# Swap by swap: a nanobody against a bacterial DUF2203 family protein

The target, a bacterial DUF2203 family protein: MKLFTVEEANRLLPKVRAIVEEIQRAHRQLRAFREEARRAAQKSEANGGIDGGALFAAALVGMSERILELETLGVQLKDCERGLVDFPHLRDGRVVLLCWHVGEGDQIEWWHEWDAGFAGRQRL

The starting nanobody, numbered sequentially along its chain: QVQLQESGGGLVQAGGSLRLSCAASGSIESITQAGWYRQAPGKQREFVAISIGGETAEAGSVKGRFTISRDNAKNTVYLQMNSLEPEDTAVYYCNVRIKRQSYWGQGTQVTVSA

Backbone model:
Amino acid sequence: MKLFTVEEANRLLPKVRAIVEEIQRAHRQLRAFREEARRAAQKSEANGGIDGGALFAAALVGMSERILELETLGVQLKDCERGLVDFPHLRDGRVVLLCWHVGEGDQIEWWHEWDAGFAGRQRL
Amino acid sequence: QVQLQESGGGLVQAGGSLRLSCAASGSIESITQAGWYRQAPGKQREFVAISIGGETAEAGSVKGRFTISRDNAKNTVYLQMNSLEPEDTAVYYCNVRIKRQSYWGQGTQVTVSA
């Protein structure tokens, strides 16, 4: 497990944002495919063509590769839809999580205890 | 109520190994985080290693040489120190977190001779 300072996490944030935005896009594509498949089954339609299957598989592979890239950086993905990530950080002799999601600015502003999750966020 | 007993320190020659132990007693709650810190004379206390959620991290200066582990059945935390150097000479402190409260050991001296 990598421990980040606030400065290290902020330096990595542009790369993390790009990766997370790709994950969000793949997640939306996968959800759209699942929704279309459900609608087609309800209407008894056989519309799931080879192109749709290939696009679904490509989204899965792309998402898996981006998730692995985050793990290699030591960044924890917590919510694919919201683009929520945590960075392990040493604070006052314990490990906490620096917390950021895509809808936030270009600097990390939040942290929470390891077991508290997003709801327990406190400002830096 | 919670008491920490550190052991395994002492004098060792450079290149040698030691295993530090930190046993927690007086609580029925499980350890959620455990760590080792050290303080050399005239220096501030510095991070050595931590264990949380099945993960571990080590300070860069000890990475590859020191390994933290836990025995949850014994409520005991270990620090395996290999390839010891004179610069590792310090008082080593155990820190454990139980039910959102941190506890510190009294420290154990490690002295590495050239």

All structures and binding outcomes here were computed rather than measured.

## I52V

Engineered into the starting design, I52V greatly tightened predicted binding. The original nanobody could not be placed reliably on the target, whereas this variant docked with V52, in CDR2, against target M1, V95 and W114. Valine suits that greasy patch, though the contacts did not explain why the slightly larger isoleucine fared so differently. This variant became the reference, the design on which further swaps were made and judged.

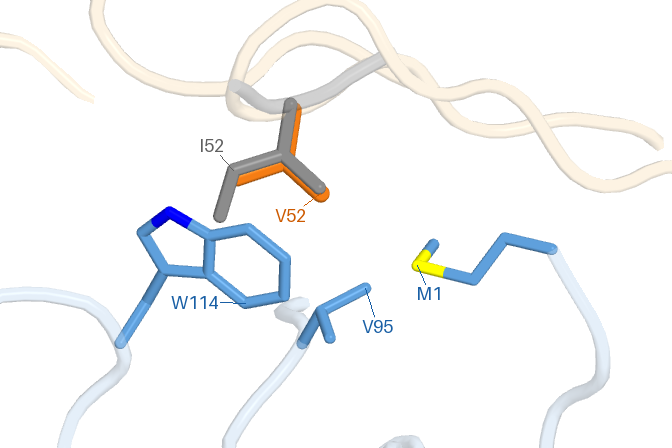
I52V beside target M1, V95 and W114, with the old side chain gray, the new one orange and target residues blue. Each close-up shows one of several predicted models, with close polar atoms joined by dashes; the text follows the consensus of the predictions, so the two can differ.

## S30R/R97G/S102Q

With S30R/R97G/S102Q, the binder was predicted to hold the target about as tightly as the reference, which stayed unchanged. In CDR3, R97 had formed a salt bridge with target E113 while lying against the like-charged target R94. Glycine removed attraction and repulsion together, and Q102 picked up contact with target R94, so gains and losses may have cancelled. CDR1 position 30 made no lasting contact either way.

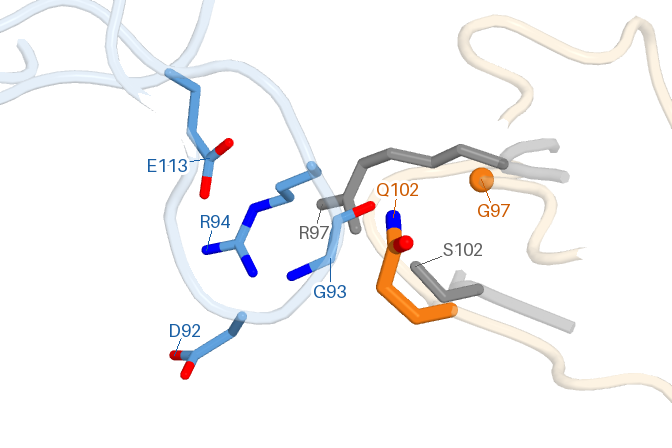
R97G and S102Q near target D92, G93, R94 and E113.

## Q33E/T56V/R100L

Versus the reference, Q33E/T56V/R100L was predicted to be a far weaker binder, with no reliable docking. Q33 in CDR1 had rested on target R94 and V95 and hydrogen-bonded to the latter's backbone. T56 had paired with the backbone of target M1, and R100 had grazed target D115. Glutamate lacks glutamine's hydrogen-bond donor, a plausible cost, but the swaps were not separated.

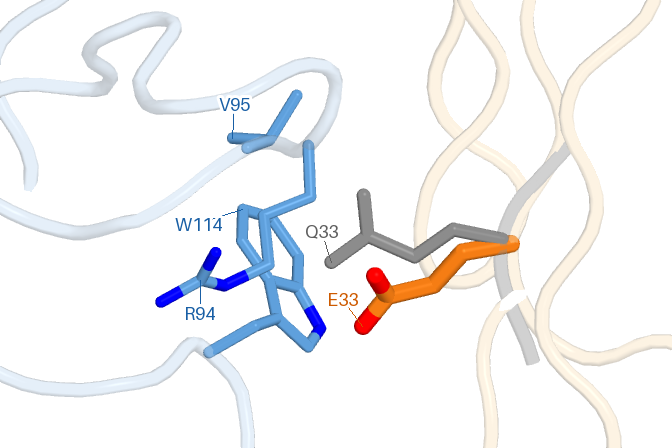
Q33E laid onto the reference pose, near target R94, V95 and W114.

## T56I

When T56I was made in this binder, predicted binding stayed put, and the swap was not kept. This CDR2 residue hydrogen-bonded to target M1 backbone to backbone, which isoleucine did just as threonine had. The side-chain hydroxyl therefore seemed dispensable. Elsewhere, binder Q33 slipped off target R94 at no evident cost.

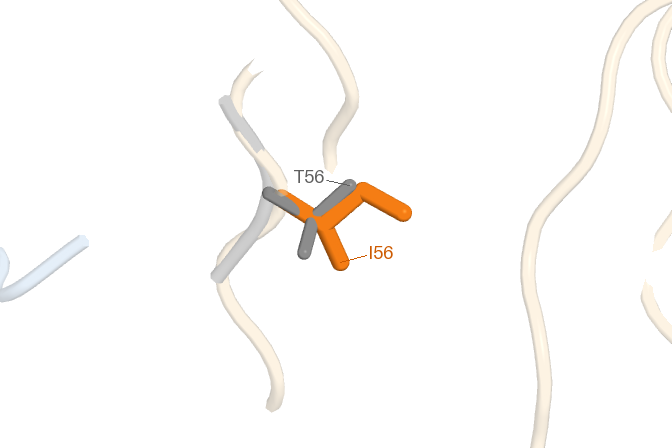
T56I, with no target residue close enough to be drawn.

## A57Y

Introducing A57Y into the reference loosened modelled binding. The small CDR2 alanine had sat against target M1 and L3, and tyrosine extended that reach to target K2, P88 and V95. Binder R100 also gained contact with target E113. However, V52 lost its contact with target M1, and T56 lost its backbone hydrogen bond there. The ring probably won its extra surface by displacing its neighbours.

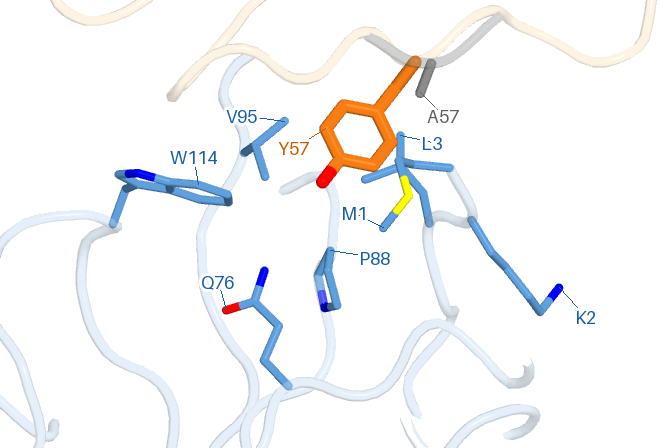
A57Y among target M1, K2, L3, P88 and V95.

## Q33V/E55K/T56A

With Q33V/E55K/T56A, predicted binding was about as tight as before, although the binder shifted position. V33 lay against target W114 and D115 instead of R94 and V95, while K55 and A56 let go of target M1. Binder T32 gained a hydrogen bond to target D115, and framework Y37 traded its bond to target G93 for contact with target R94. Binder F47 and I50 left target L90 and R94, respectively. This looked like an alternative fit of similar quality, and it was not carried forward.

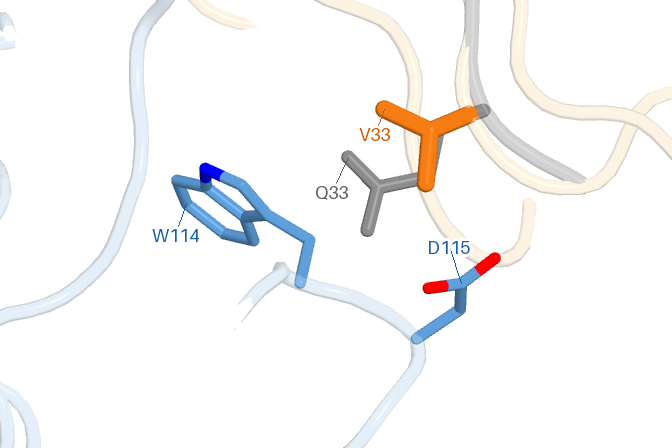
Q33V near target W114 and D115, with the old binder laid onto the new pose.

## I50L/V52R/R97N

Against the reference, I50L/V52R/R97N was computed to bind far more weakly and found no dependable placement. I50 in CDR2 had covered target R94 and V95, V52 had occupied the greasy patch, and R97 had paired with target E113. Pushing a charged arginine into that patch was a likely penalty, though the other swaps may have contributed.

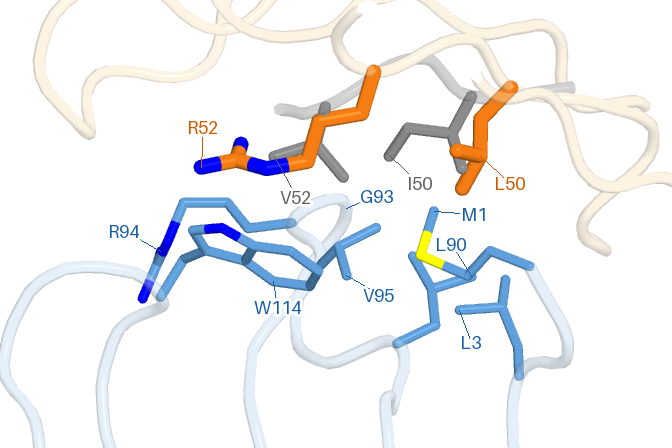
I50L and V52R near target M1, R94, V95 and W114.

## Q33K

Making Q33K alone sent predicted binding sharply down and left the docking uncertain. Lysine replaced the neutral amide that had bonded to the backbone of target V95, and it would have brought a positive charge next to target R94. Either effect could account for the loss.

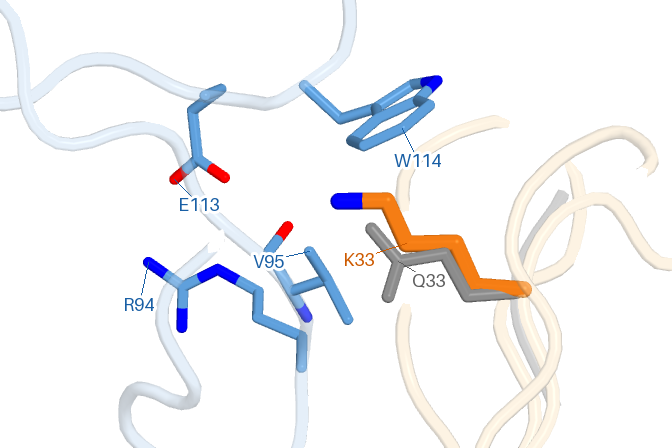
Q33K laid onto the reference pose, near target R94, V95, E113 and W114.

## Q33D/V52W/N95S

Built into the reference, Q33D/V52W/N95S weakened predicted binding. W52 still lay against target M1, V95 and W114, so the patch could accommodate a large hydrophobe. The shorter D33 only brushed target R94 and missed the V95 backbone, while S95 in CDR3 lost a faint contact with target G93. Binder Y37 also came off that glycine, and R97 lost its salt bridge to target E113. The damage extended beyond the swapped sites and could not be pinned on any one of them.

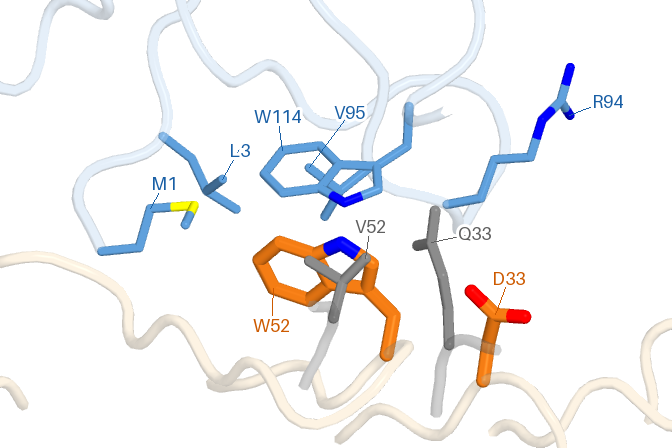
V52W and Q33D beside target M1, R94, V95 and W114.

## E55Q/A57S/S102A

With E55Q/A57S/S102A, the binder was expected to bind more tightly, and this variant became the reference. S57 kept alanine's contacts with target M1 and L3 and added a hydrogen bond to the M1 backbone. Q55 stayed against target M1, position 102 remained free of lasting contact, and binder R97 lost its salt bridge to target E113. Serine offers a hydroxyl with little added bulk, making it a plausible source of the gain, but it was never tested alone.

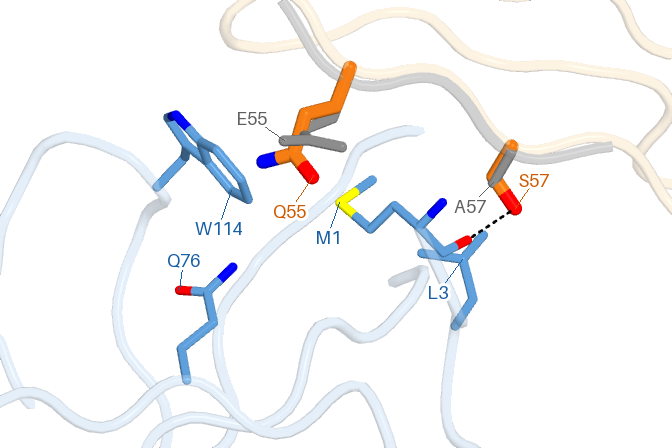
A57S and E55Q near target M1, L3, Q76 and W114.

## Q33L

Versus the new reference, Q33L was predicted to be much the weaker binder, and no convincing complex emerged. Leucine is close to glutamine in size, but its side chain cannot hydrogen-bond to the backbone of target V95. That suggested the amide mattered in this pose. Valine had been tolerated here only alongside other swaps and in a shifted arrangement.

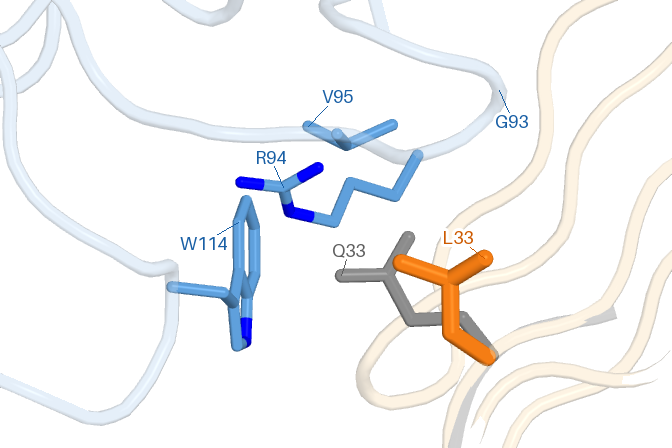
Q33L laid onto the reference pose, near target G93, R94, V95 and W114.

## N95I/R97N/R100Y

When N95I/R97N/R100Y went into CDR3, computed binding fell steeply and the binder lost its defined placement. In the reference, N95 had skimmed target G93, R97 had leaned on target R94, and R100 had by now formed a salt bridge with target D115. Tyrosine could not replace that charge pairing, which may have been part of the problem.

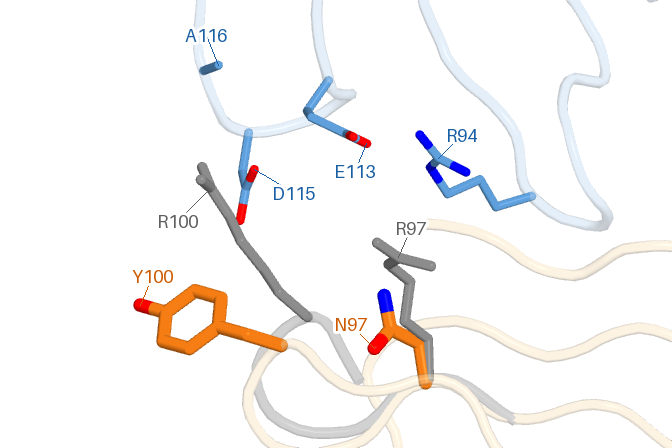
R100Y and R97N laid onto the reference pose, near target R94, E113, D115 and A116.

## N95M/R97Y/A102L

Engineered into the reference, N95M/R97Y/A102L tightened predicted binding, and all three swaps were carried forward. Y97 lay against target R94 and E113 and hydrogen-bonded to both. A neutral ring with a hydroxyl can engage these opposite charges without the repulsion that arginine likely suffered. L102 added contact with target G93, which M95 only grazed, as asparagine had. Tyrosine offered the clearest rationale, but the gain belonged to the combination.

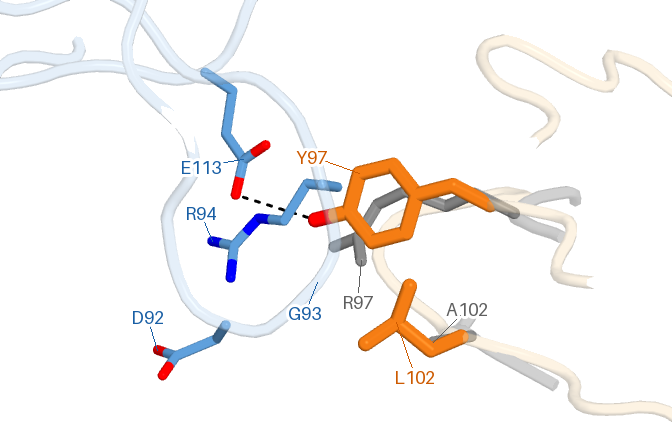
R97Y and A102L beside target D92, G93, R94 and E113.

## I50F

With I50F, the modelled binder held the target far less tightly and no longer docked reliably. I50 had sat on target R94 and V95, the same stretch of strand that binder Q33 gripped. Phenylalanine is also hydrophobic, so the trouble was probably shape: a broad, rigid ring where a compact branched chain had fitted.

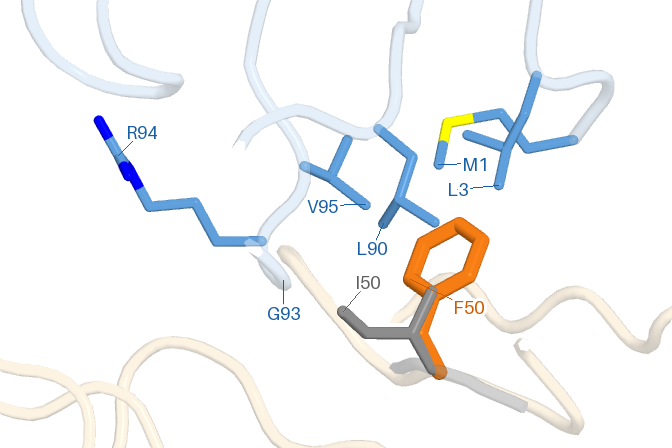
I50F near target L3, L90, G93, R94 and V95.

## Q33D/Q55L/S57I

Compared with the reference, Q33D/Q55L/S57I was a far weaker binder in the prediction, with no trustworthy pose. Aspartate shortened the side chain that had reached the backbone of target V95. Isoleucine removed the hydroxyl bonded to target M1, and leucine replaced the glutamine resting on that methionine. Extra hydrophobic surface apparently did not make up for disturbing these polar anchors.

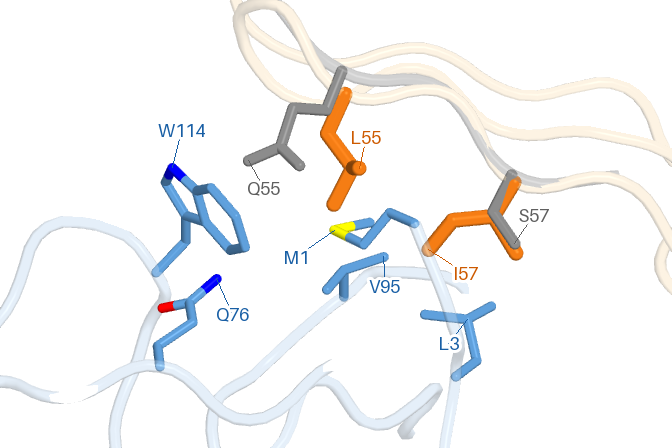
S57I and Q55L laid onto the reference pose, near target M1, L3 and Q76.

## I50E/V52F/M95T

Making I50E/V52F/M95T drove predicted binding far down, and the complex became ill-defined. Although target R94 was nearby, E50 would have put a charge against hydrophobic target V95, a likely cost. F52 added bulk where valine had met target V95 and W114, while T95 replaced a residue with only a glancing contact to target G93. Their separate effects were unresolved.

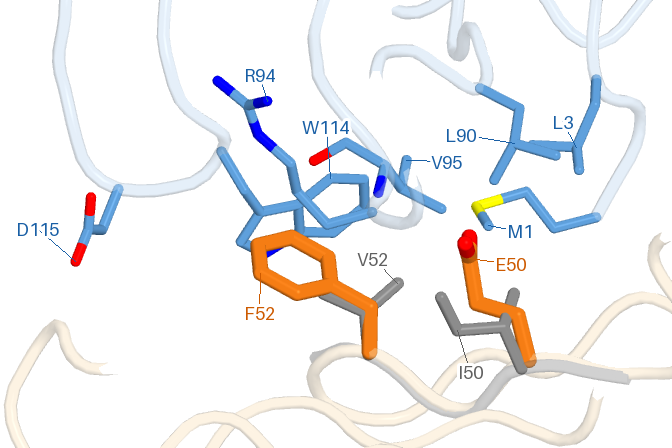
I50E and V52F laid onto the reference pose, near target M1, R94, V95 and W114.

## I50L/V52Q/S57G

Placed in the reference, I50L/V52Q/S57G greatly loosened computed binding, leaving no credible docking. Leucine moved the branch point of the side chain covering target R94 and V95. Glutamine brought a polar group to target V95 and W114, and glycine deleted the side chain that had met target M1 and L3. Any of these CDR2 changes could have hurt.

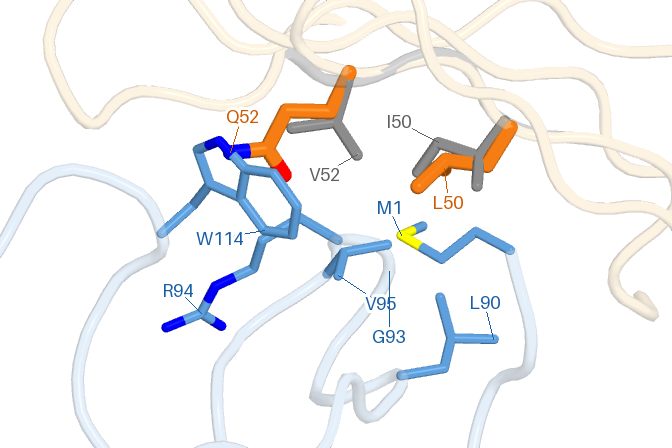
I50L and V52Q near target M1, R94, V95 and W114.

## Q55R/S57A/Y97V

With Q55R/S57A/Y97V, the binder was predicted to bind about as tightly, and the reference stood. R55 still rested on target M1, and A57 kept contact with target M1 and L3 without the hydrogen bond. V97 gave up tyrosine's hydrogen bonds and merely brushed target R94, which binder L102 now reached and Q33 left. The contacts did not explain why these losses cost so little, a reason not to treat S57 or Y97 as essential.

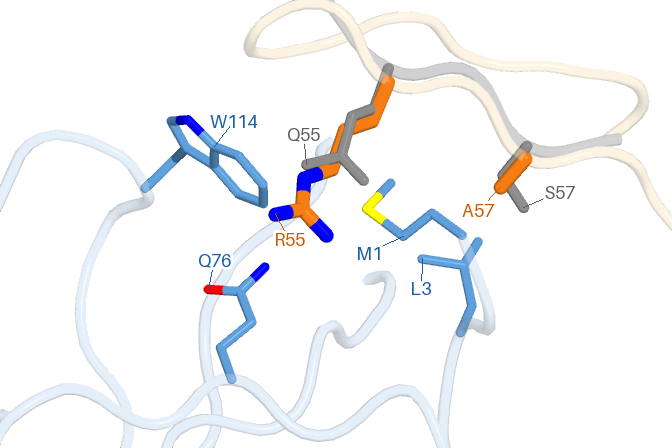
S57A and Q55R near target M1, L3, Q76 and W114.

## G53A/S57Y/Y97S

Versus the reference, G53A/S57Y/Y97S was predicted to be the weaker binder. A53 in CDR2 made fuller contact with target W114, but S97 no longer reached target R94 or E113. Y57 spread over target M1, K2, L3 and P88, while the hydrogen bonds from binder positions 56 and 57 to target M1 vanished, echoing the disruption seen with A57Y. Binder L102 again gained contact with target R94 as Q33 lost it.

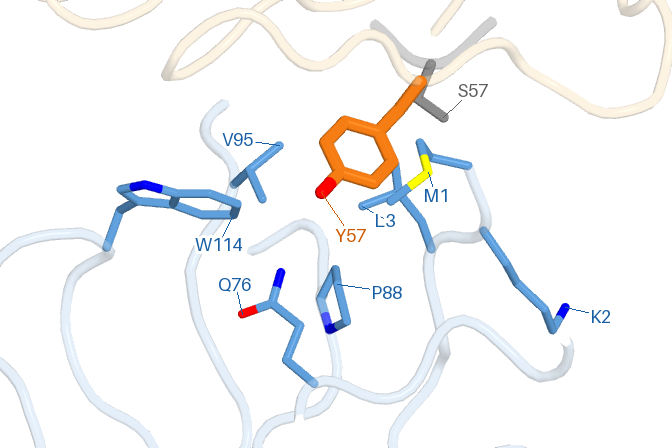
S57Y among target M1, K2, L3 and P88.

## What this target wants from a binder

The best design overall carried I52V/E55Q/A57S/N95M/R97Y/S102L and was predicted to bind far more strongly than the start, through a confidently modelled interface.

Its sequence: QVQLQESGGGLVQAGGSLRLSCAASGSIESITQAGWYRQAPGKQREFVAISVGGQTSEAGSVKGRFTISRDNAKNTVYLQMNSLEPEDTAVYYCMVYIKRQLYWGQGTQVTVSA

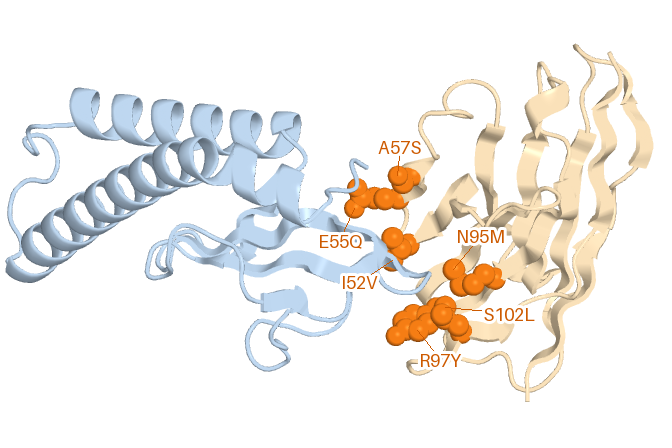
The final complex, with the target pale blue, the binder pale orange and side chains that differ from the start as orange spheres.

The predictions favored compact, branched hydrophobes at the centre, with binder I50 on target R94 and V95, and V52 on target V95 and W114. Around them lay hydrogen bonds to the target's backbone: Q33 to target V95, framework Y37 to target G93, and T56 and S57 to target M1. Framework F47 covered target L3 and L90.

In this pose, binder position 33 did best with glutamine's neutral amide, and position 57 with a small residue such as serine or alanine. Positions 55 and 56 were more forgiving. The favored CDR3 set Y97 against target R94 and E113, R100 against target D115, and L102 on target G93, although position 97 accepted other residues in some combinations.

The clearest things to avoid, each predicted to weaken binding on its own, were phenylalanine at 50, isoleucine in place of valine at 52, lysine or leucine at 33, and tyrosine at 57. Charged or polar residues at 50 or 52 and replacements for R100 also fared poorly, though they were tried only alongside other swaps.